A tyrosine on a strand of the target, a plasmid stabilization protein from Mucilaginibacter, sat where the two parts of this binding site met. On one side lay the strand's backbone, and on the other a helical surface of nonpolar side chains bordered by charges. The binder was a nanobody, numbered here straight along its chain rather than by an antibody scheme. Every structure and binding effect described here was predicted by computation, not measured.

Target sequence: MAYTLRYAPTALETFDQVSRQLSERWGDVVVEKFKLRTVKVIEAIKESPFIYQSIASNLNVRKAFIHRNCSLFYEVGETTIEILFFWDNRQEPIL

Starting nanobody: EVQLVESGGGVVQPGGSLRLSCVASRIISDILYIAWYRQTPGNQRDWLATIFGFGSTVYADSVKGRFTVSRDNAKNTVYLQMNSLRPEDTALYYCRDSNTDYWGQGTLVTVSS

Structure prediction before any mutation:
């Protein structure tokens, strides 16, 4: 239970970018749900860092679905949890 | 580590207003979100409102229109402005950020005549 939670430099930026894209495509109701679910997912990660499955290309990186094909990616190290970025799965994967 | 300290609780009459503060030990613009919760004895904590790093907000239906969350980056502080308070708003109020894995002591709000 003694993990330090951290955010990579682009985590805030990609959260904002995905939020704007969702608002443009689907409107404010979808964006509000994405934001609410983001909080719930991060709180779940705080309680159980390994709750979401790792990705095949890197077993240390885990992917948590949030809403409307949008996910967050995070890494669990020895003493840290690092939120890496948010991603709309309809874009080309970068990992 | 981020430390958040809640303050500003007190006793107010129904219909009154109160502003709670959540003071952070580091720059709040680097925090993805800060959220407010409340808890009454024997119940789970209820989520009230969240403010995100770029200033957008979301509210629970129970407090929309009465509570407003805001922030002052220069003071590393998030506020919860509570208006039109009701007896059912009596609770221990907490703030929690996207980094913290524990709960603070909270600040007590009592709404009674």

That tyrosine was target Y7, and the binder approached it with both CDR1 and CDR3, while CDR2 lay across the helices. Each variant was built from, and compared with, the best design so far, called the reference. At first this was the starting nanobody.

The complex formed with the F52Q variant was predicted to be far looser than with the reference. Binder F52, in CDR2, had rested against target F15, K35 and V39. The variant could not be placed with confidence, so its contacts were unknown. A polar amide was probably a poor substitute for a ring among these largely nonpolar surfaces.

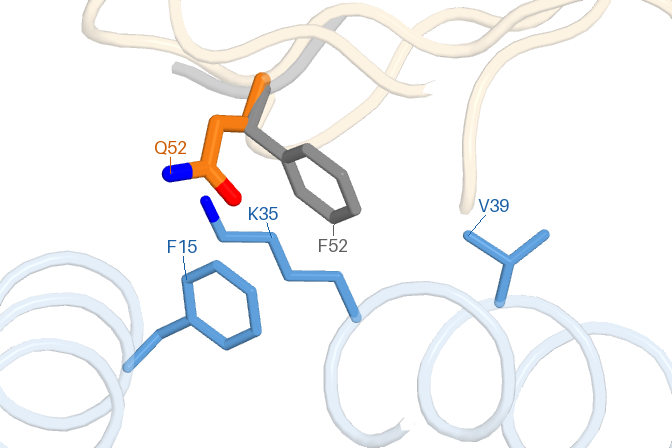
F52Q laid onto the earlier design's pose near target F15, K35 and V39, with the old side chain gray, the new one orange and the target's residues blue. In every panel, a dashed line is a polar contact in that particular model; the discussion ignores those that don't recur across predictions.

The F52W variant was predicted to associate less readily than the reference. It too lacked a reliable pose. Tryptophan kept the aromatic character but added bulk, so the two changes together suggested that the space by target F15 and V39 suited a nonpolar ring of about phenylalanine's size.

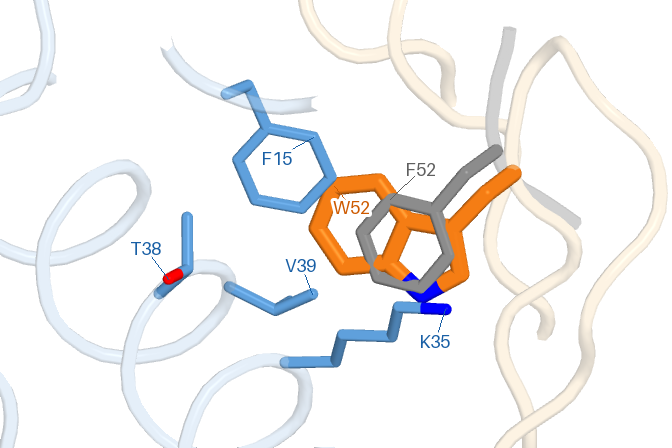
F52W with target F15, K35, T38 and V39.

Relative to the reference, D97Q with D101K greatly weakened the predicted association. In CDR3, binder D97 had hydrogen-bonded through its backbone to target K46, while D101 only grazed target Y3 and K46. No dependable pose emerged. Removing two negative charges and adding a positive one near a lysine may have been unfavorable, but the two changes could not be judged separately.

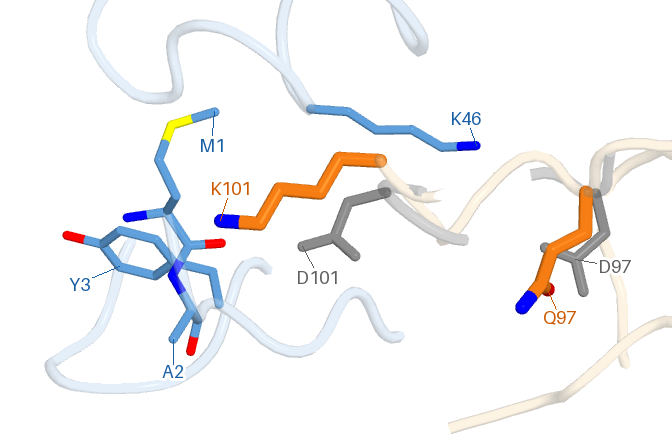
D97Q and D101K laid onto the earlier design's pose near target M1, A2, Y3 and K46.

With L32A, the modelled complex was likely looser than the reference's. Binder L32, in CDR1, had nestled among target Y7, L12, F15 and F86, a hydrophobic pocket between strands and helix. The variant's placement was uncertain, but a lone methyl group would be expected to leave much of that pocket empty.

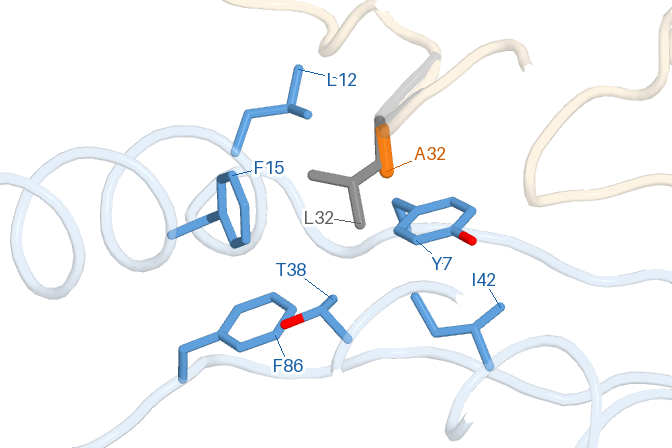
L32A laid onto the earlier design's pose near target Y7, L12, F15 and F86.

The target was expected to bind the R96L variant less readily than the reference. Binder R96, in CDR3, had lain against target E43 and formed a salt bridge with it, although it also came near the like charge of target K46. There was no trustworthy pose for the variant. Leucine presumably offered little to a spot flanked by charged side chains.

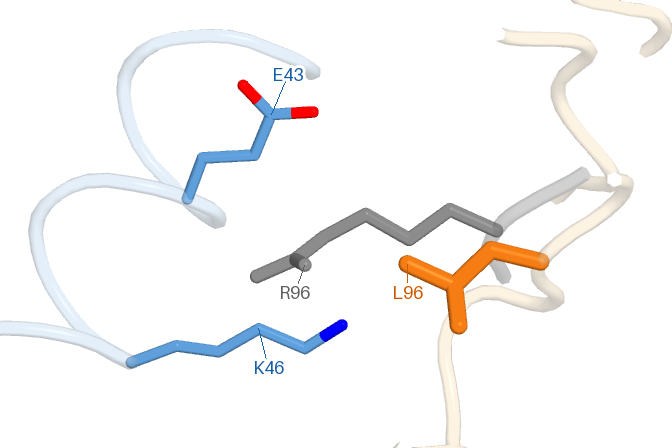
R96L with target E43 and K46.

Compared with the reference, N99D weakened the predicted association. Binder N99, in CDR3, had hydrogen-bonded to the backbone of target L5 and leaned on Y7. The pose again stayed unresolved. Aspartate has nearly asparagine's shape but lacks its hydrogen-bond donor, which may have mattered beside the target's strand.

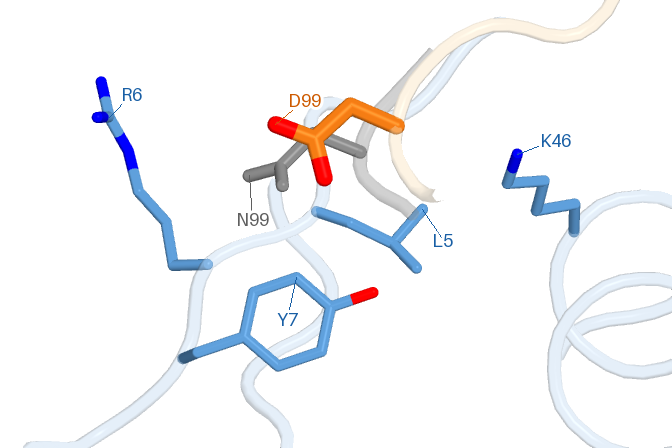
N99D with target L5, R6, Y7 and K46.

A variant bearing Y33F and S98F was predicted to form a much looser complex than the reference. Binder Y33, in CDR1, had covered target V39 and I42 and hydrogen-bonded to E43. Binder S98 had sat against target Y7, with backbone hydrogen bonds to Y7 and K46. Without a credible pose, the loss could have reflected the missing hydroxyl at 33, crowding at 98, or both.

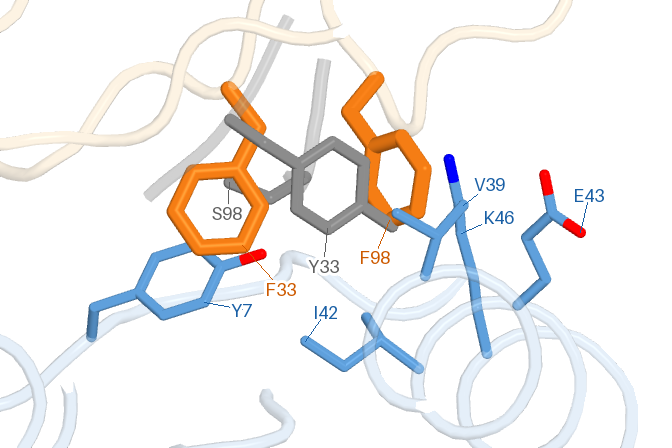
S98F and Y33F with target Y7, V39, I42, E43 and K46.

The variant with V58T and Y59N was predicted to associate about as readily as the reference. In CDR2, binder V58 had touched target E32, K35 and L36. Threonine kept the L36 contact and exchanged the other packing for a hydrogen bond to E32, plausibly an even trade. Position 59 only brushed E32 before and after. None of the changes so far was kept.

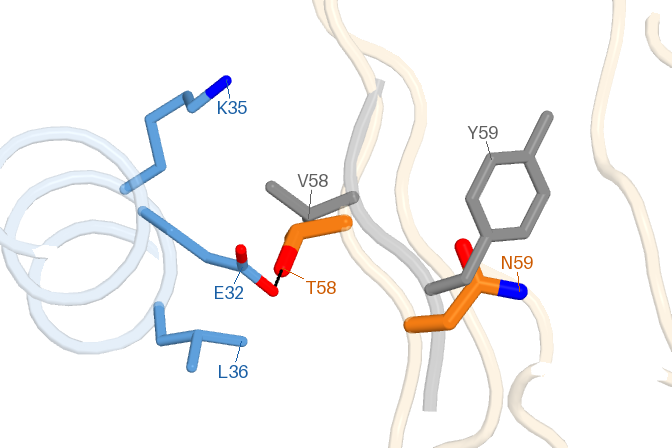
V58T and Y59N with target E32, K35 and L36.

Relative to the reference, G53S strengthened the predicted association. Neither glycine nor serine at this CDR2 position made a lasting contact with the target, so the contacts did not explain the gain. Serine may have restrained the loop between binder F52 and F54. G53S entered the reference.

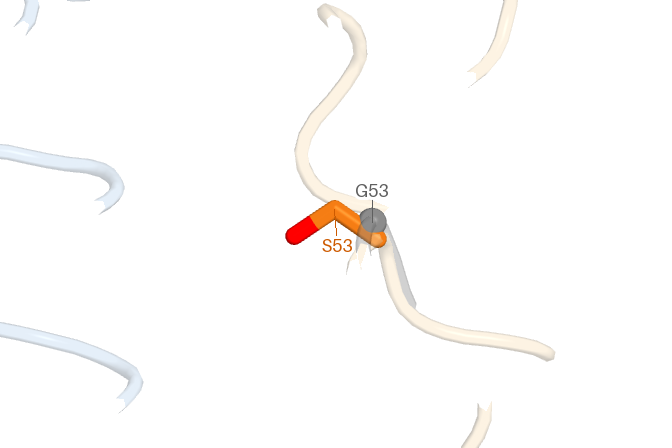
G53S, with no target residue close enough to be drawn.

The complex with R96Q added was likely tighter than with the reference, by the same computation. Glutamine gave up the salt bridge and only skimmed target E43 and K46, while binder D101 now lay near the like charge of E43. Relief from repulsion by K46 may have helped, with glutamine tolerating these polar surroundings better than leucine had, but the contacts did not clearly account for the gain. R96Q was carried forward.

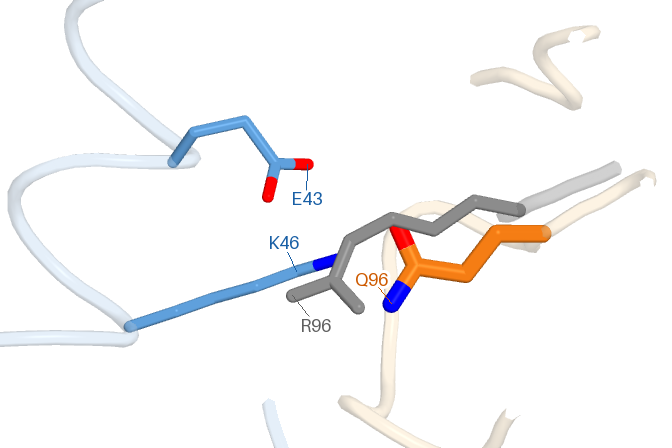
R96Q with target E43 and K46.

The variant combining Y59F and D101N was expected to associate more readily than the reference. Binder position 59 went from no steady contact to a glancing one with target E32. At 101, the neutral amide ended the like-charge approach to target E43 and settled against K46. That was the more obvious chemical explanation, though neither change was tested alone. Both joined the reference.

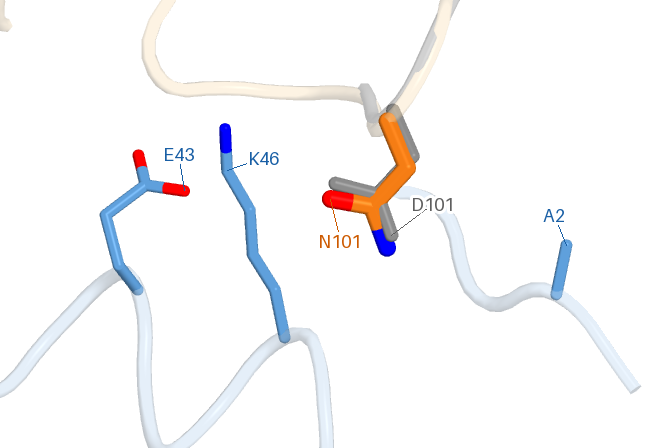
D101N with target A2, E43 and K46.

Against this reference, L32M weakened the predicted association. Methionine retained leucine's contacts with target Y7, L12, F15 and F86 and also reached I42. Touching more of the target did not amount to a better fit, perhaps because a flexible chain filled the pocket less snugly than a compact, branched one. Leucine stayed.

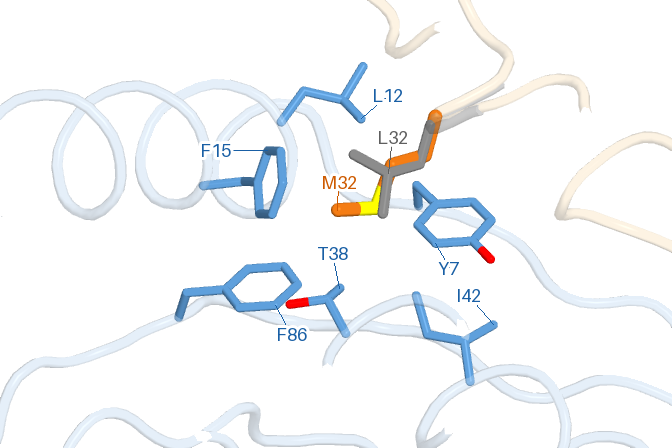
L32M with target Y7, L12, F15, I42 and F86.

With Q96R, the modelled complex was likely tighter than the reference's. The returning arginine restored the packing and salt bridge with target E43, along with its proximity to K46. This reversed an earlier gain, but the background had since acquired Y59F and D101N. One reading was that aspartate at 101 had competed with E43 for the arginine, and that its removal made the bridge more valuable. Arginine was kept.

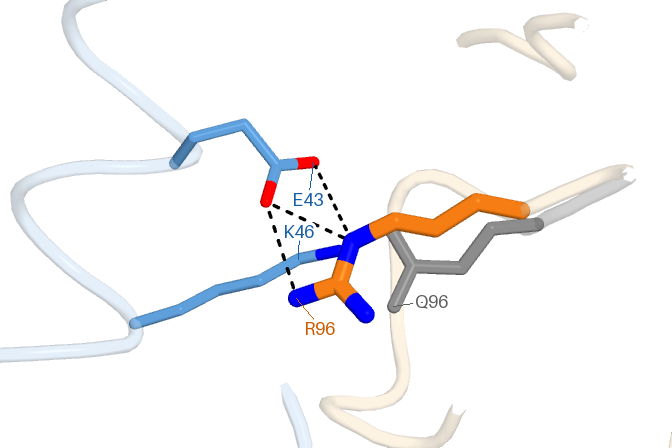
Q96R with target E43 and K46.

The N99D variant, made on this newer background, was predicted to associate far less readily than the reference. Binder N99 now lay against target L5 and Y7, and bonded to the L5 backbone through both its own backbone and its side chain. Aspartate retained only the Y7 contact. This supported the idea that the amide's donor held CDR3 against the strand.

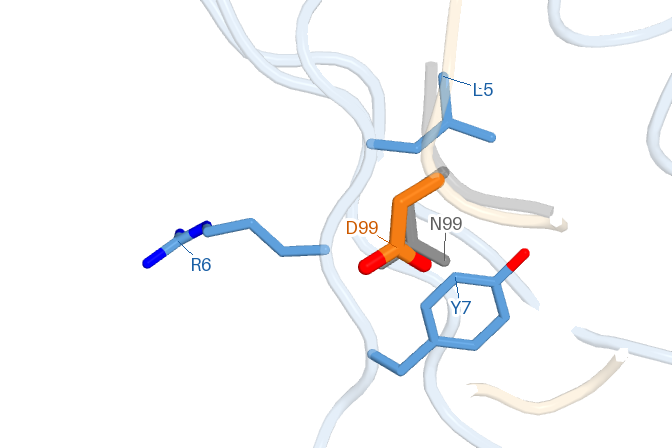
N99D with target L5, R6 and Y7.

Relative to the reference, Y33M with N99T weakened the predicted association. Methionine still covered target V39 and I42 but lost the hydrogen bond to E43. Threonine still touched target L5 and Y7 but lost the bonds to the L5 backbone.

Elsewhere, binder T57 gained a hydrogen bond to target K35, and S98 gained bonds to Y7 and K46. Binder S56 lost its bond to K35, while F52 and R96 lost their packing against V39 and E43, respectively. Both changes kept packing at the expense of polar contacts, but neither could be blamed alone.

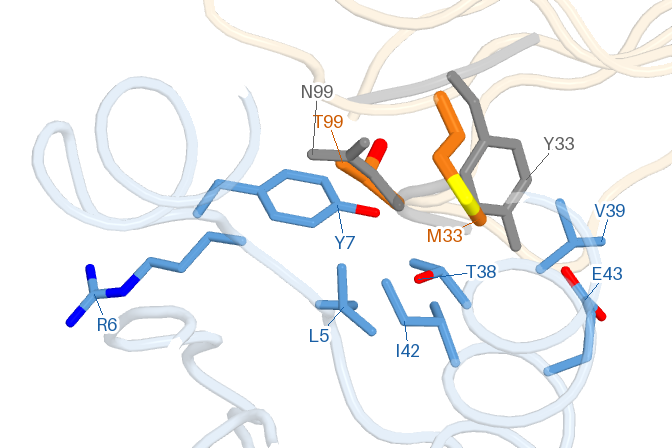
N99T and Y33M with target L5, Y7, V39, I42 and E43.

The complex bearing L32W was predicted to be much looser than the reference's. Tryptophan touched all of leucine's partners plus target I42, and binder N101 gained a hydrogen bond to the backbone of target K46. However, binder V58 lost its packing on target L36, and R96 its packing on E43. The large ring probably shifted the binder. With alanine and methionine also disfavored, the pocket appeared selective for both size and shape.

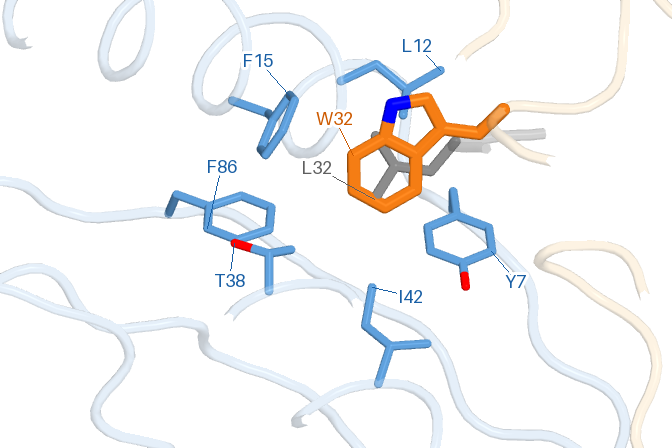
L32W with target Y7, L12, F15, I42 and F86.

The Y33W variant was expected to associate far less readily than the reference. Tryptophan lay against target V39 and E43, giving up the I42 contact and the hydrogen bond to E43. Binder S98 gained a backbone bond to target K46, but R96 no longer packed against E43. Every replacement tried at 33 had removed the hydroxyl, consistent with a role for its bond, though here bulk may also have mattered.

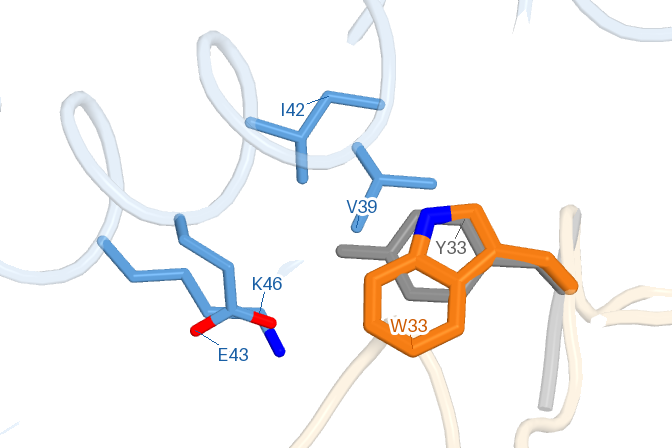
Y33W with target V39, I42, E43 and K46.

The best design overall carried G53S, Y59F and D101N, with arginine back at 96. Its predicted binding was far better than the starting nanobody's, and its interface was modelled with confidence. That model also showed binder D30 forming a salt bridge with target R6 and contacting Y7.

Final nanobody: EVQLVESGGGVVQPGGSLRLSCVASRIISDILYIAWYRQTPGNQRDWLATIFSFGSTVFADSVKGRFTVSRDNAKNTVYLQMNSLRPEDTALYYCRDSNTNYWGQGTLVTVSS

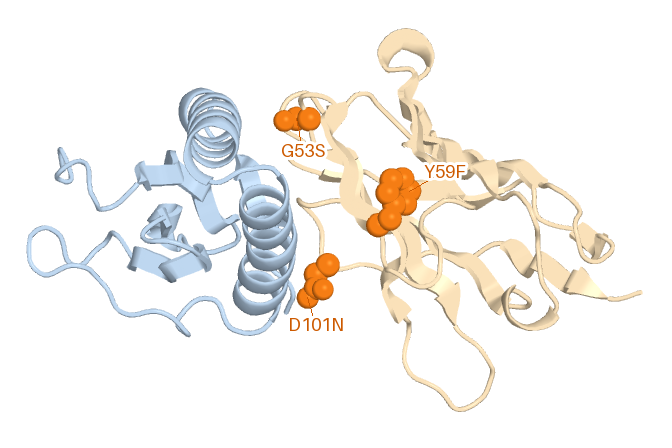
The whole final complex, with the target pale blue, the binder pale orange and the side chains that differ from the start as orange spheres.

For this target, the predictions favored a closely fitted hydrophobic center. That meant leucine at binder 32 for the pocket of target Y7, L12, F15 and F86, and phenylalanine at binder 52 against target F15, K35 and V39. Around it, they favored precise polar contacts: tyrosine at 33 bonding to target E43, and asparagine at 99 bonding to the backbone of target L5.

Near target E43 and K46, they preferred arginine at binder 96 in a design with a neutral amide at 101, so these charges were best considered together. Serine at 53 was favored without touching the target, and positions 58 and 59 tolerated a polar pair. The predictions argued against tryptophan at 32, 33 or 52, alanine or methionine at 32, glutamine at 52, leucine at 96 and aspartate at 99.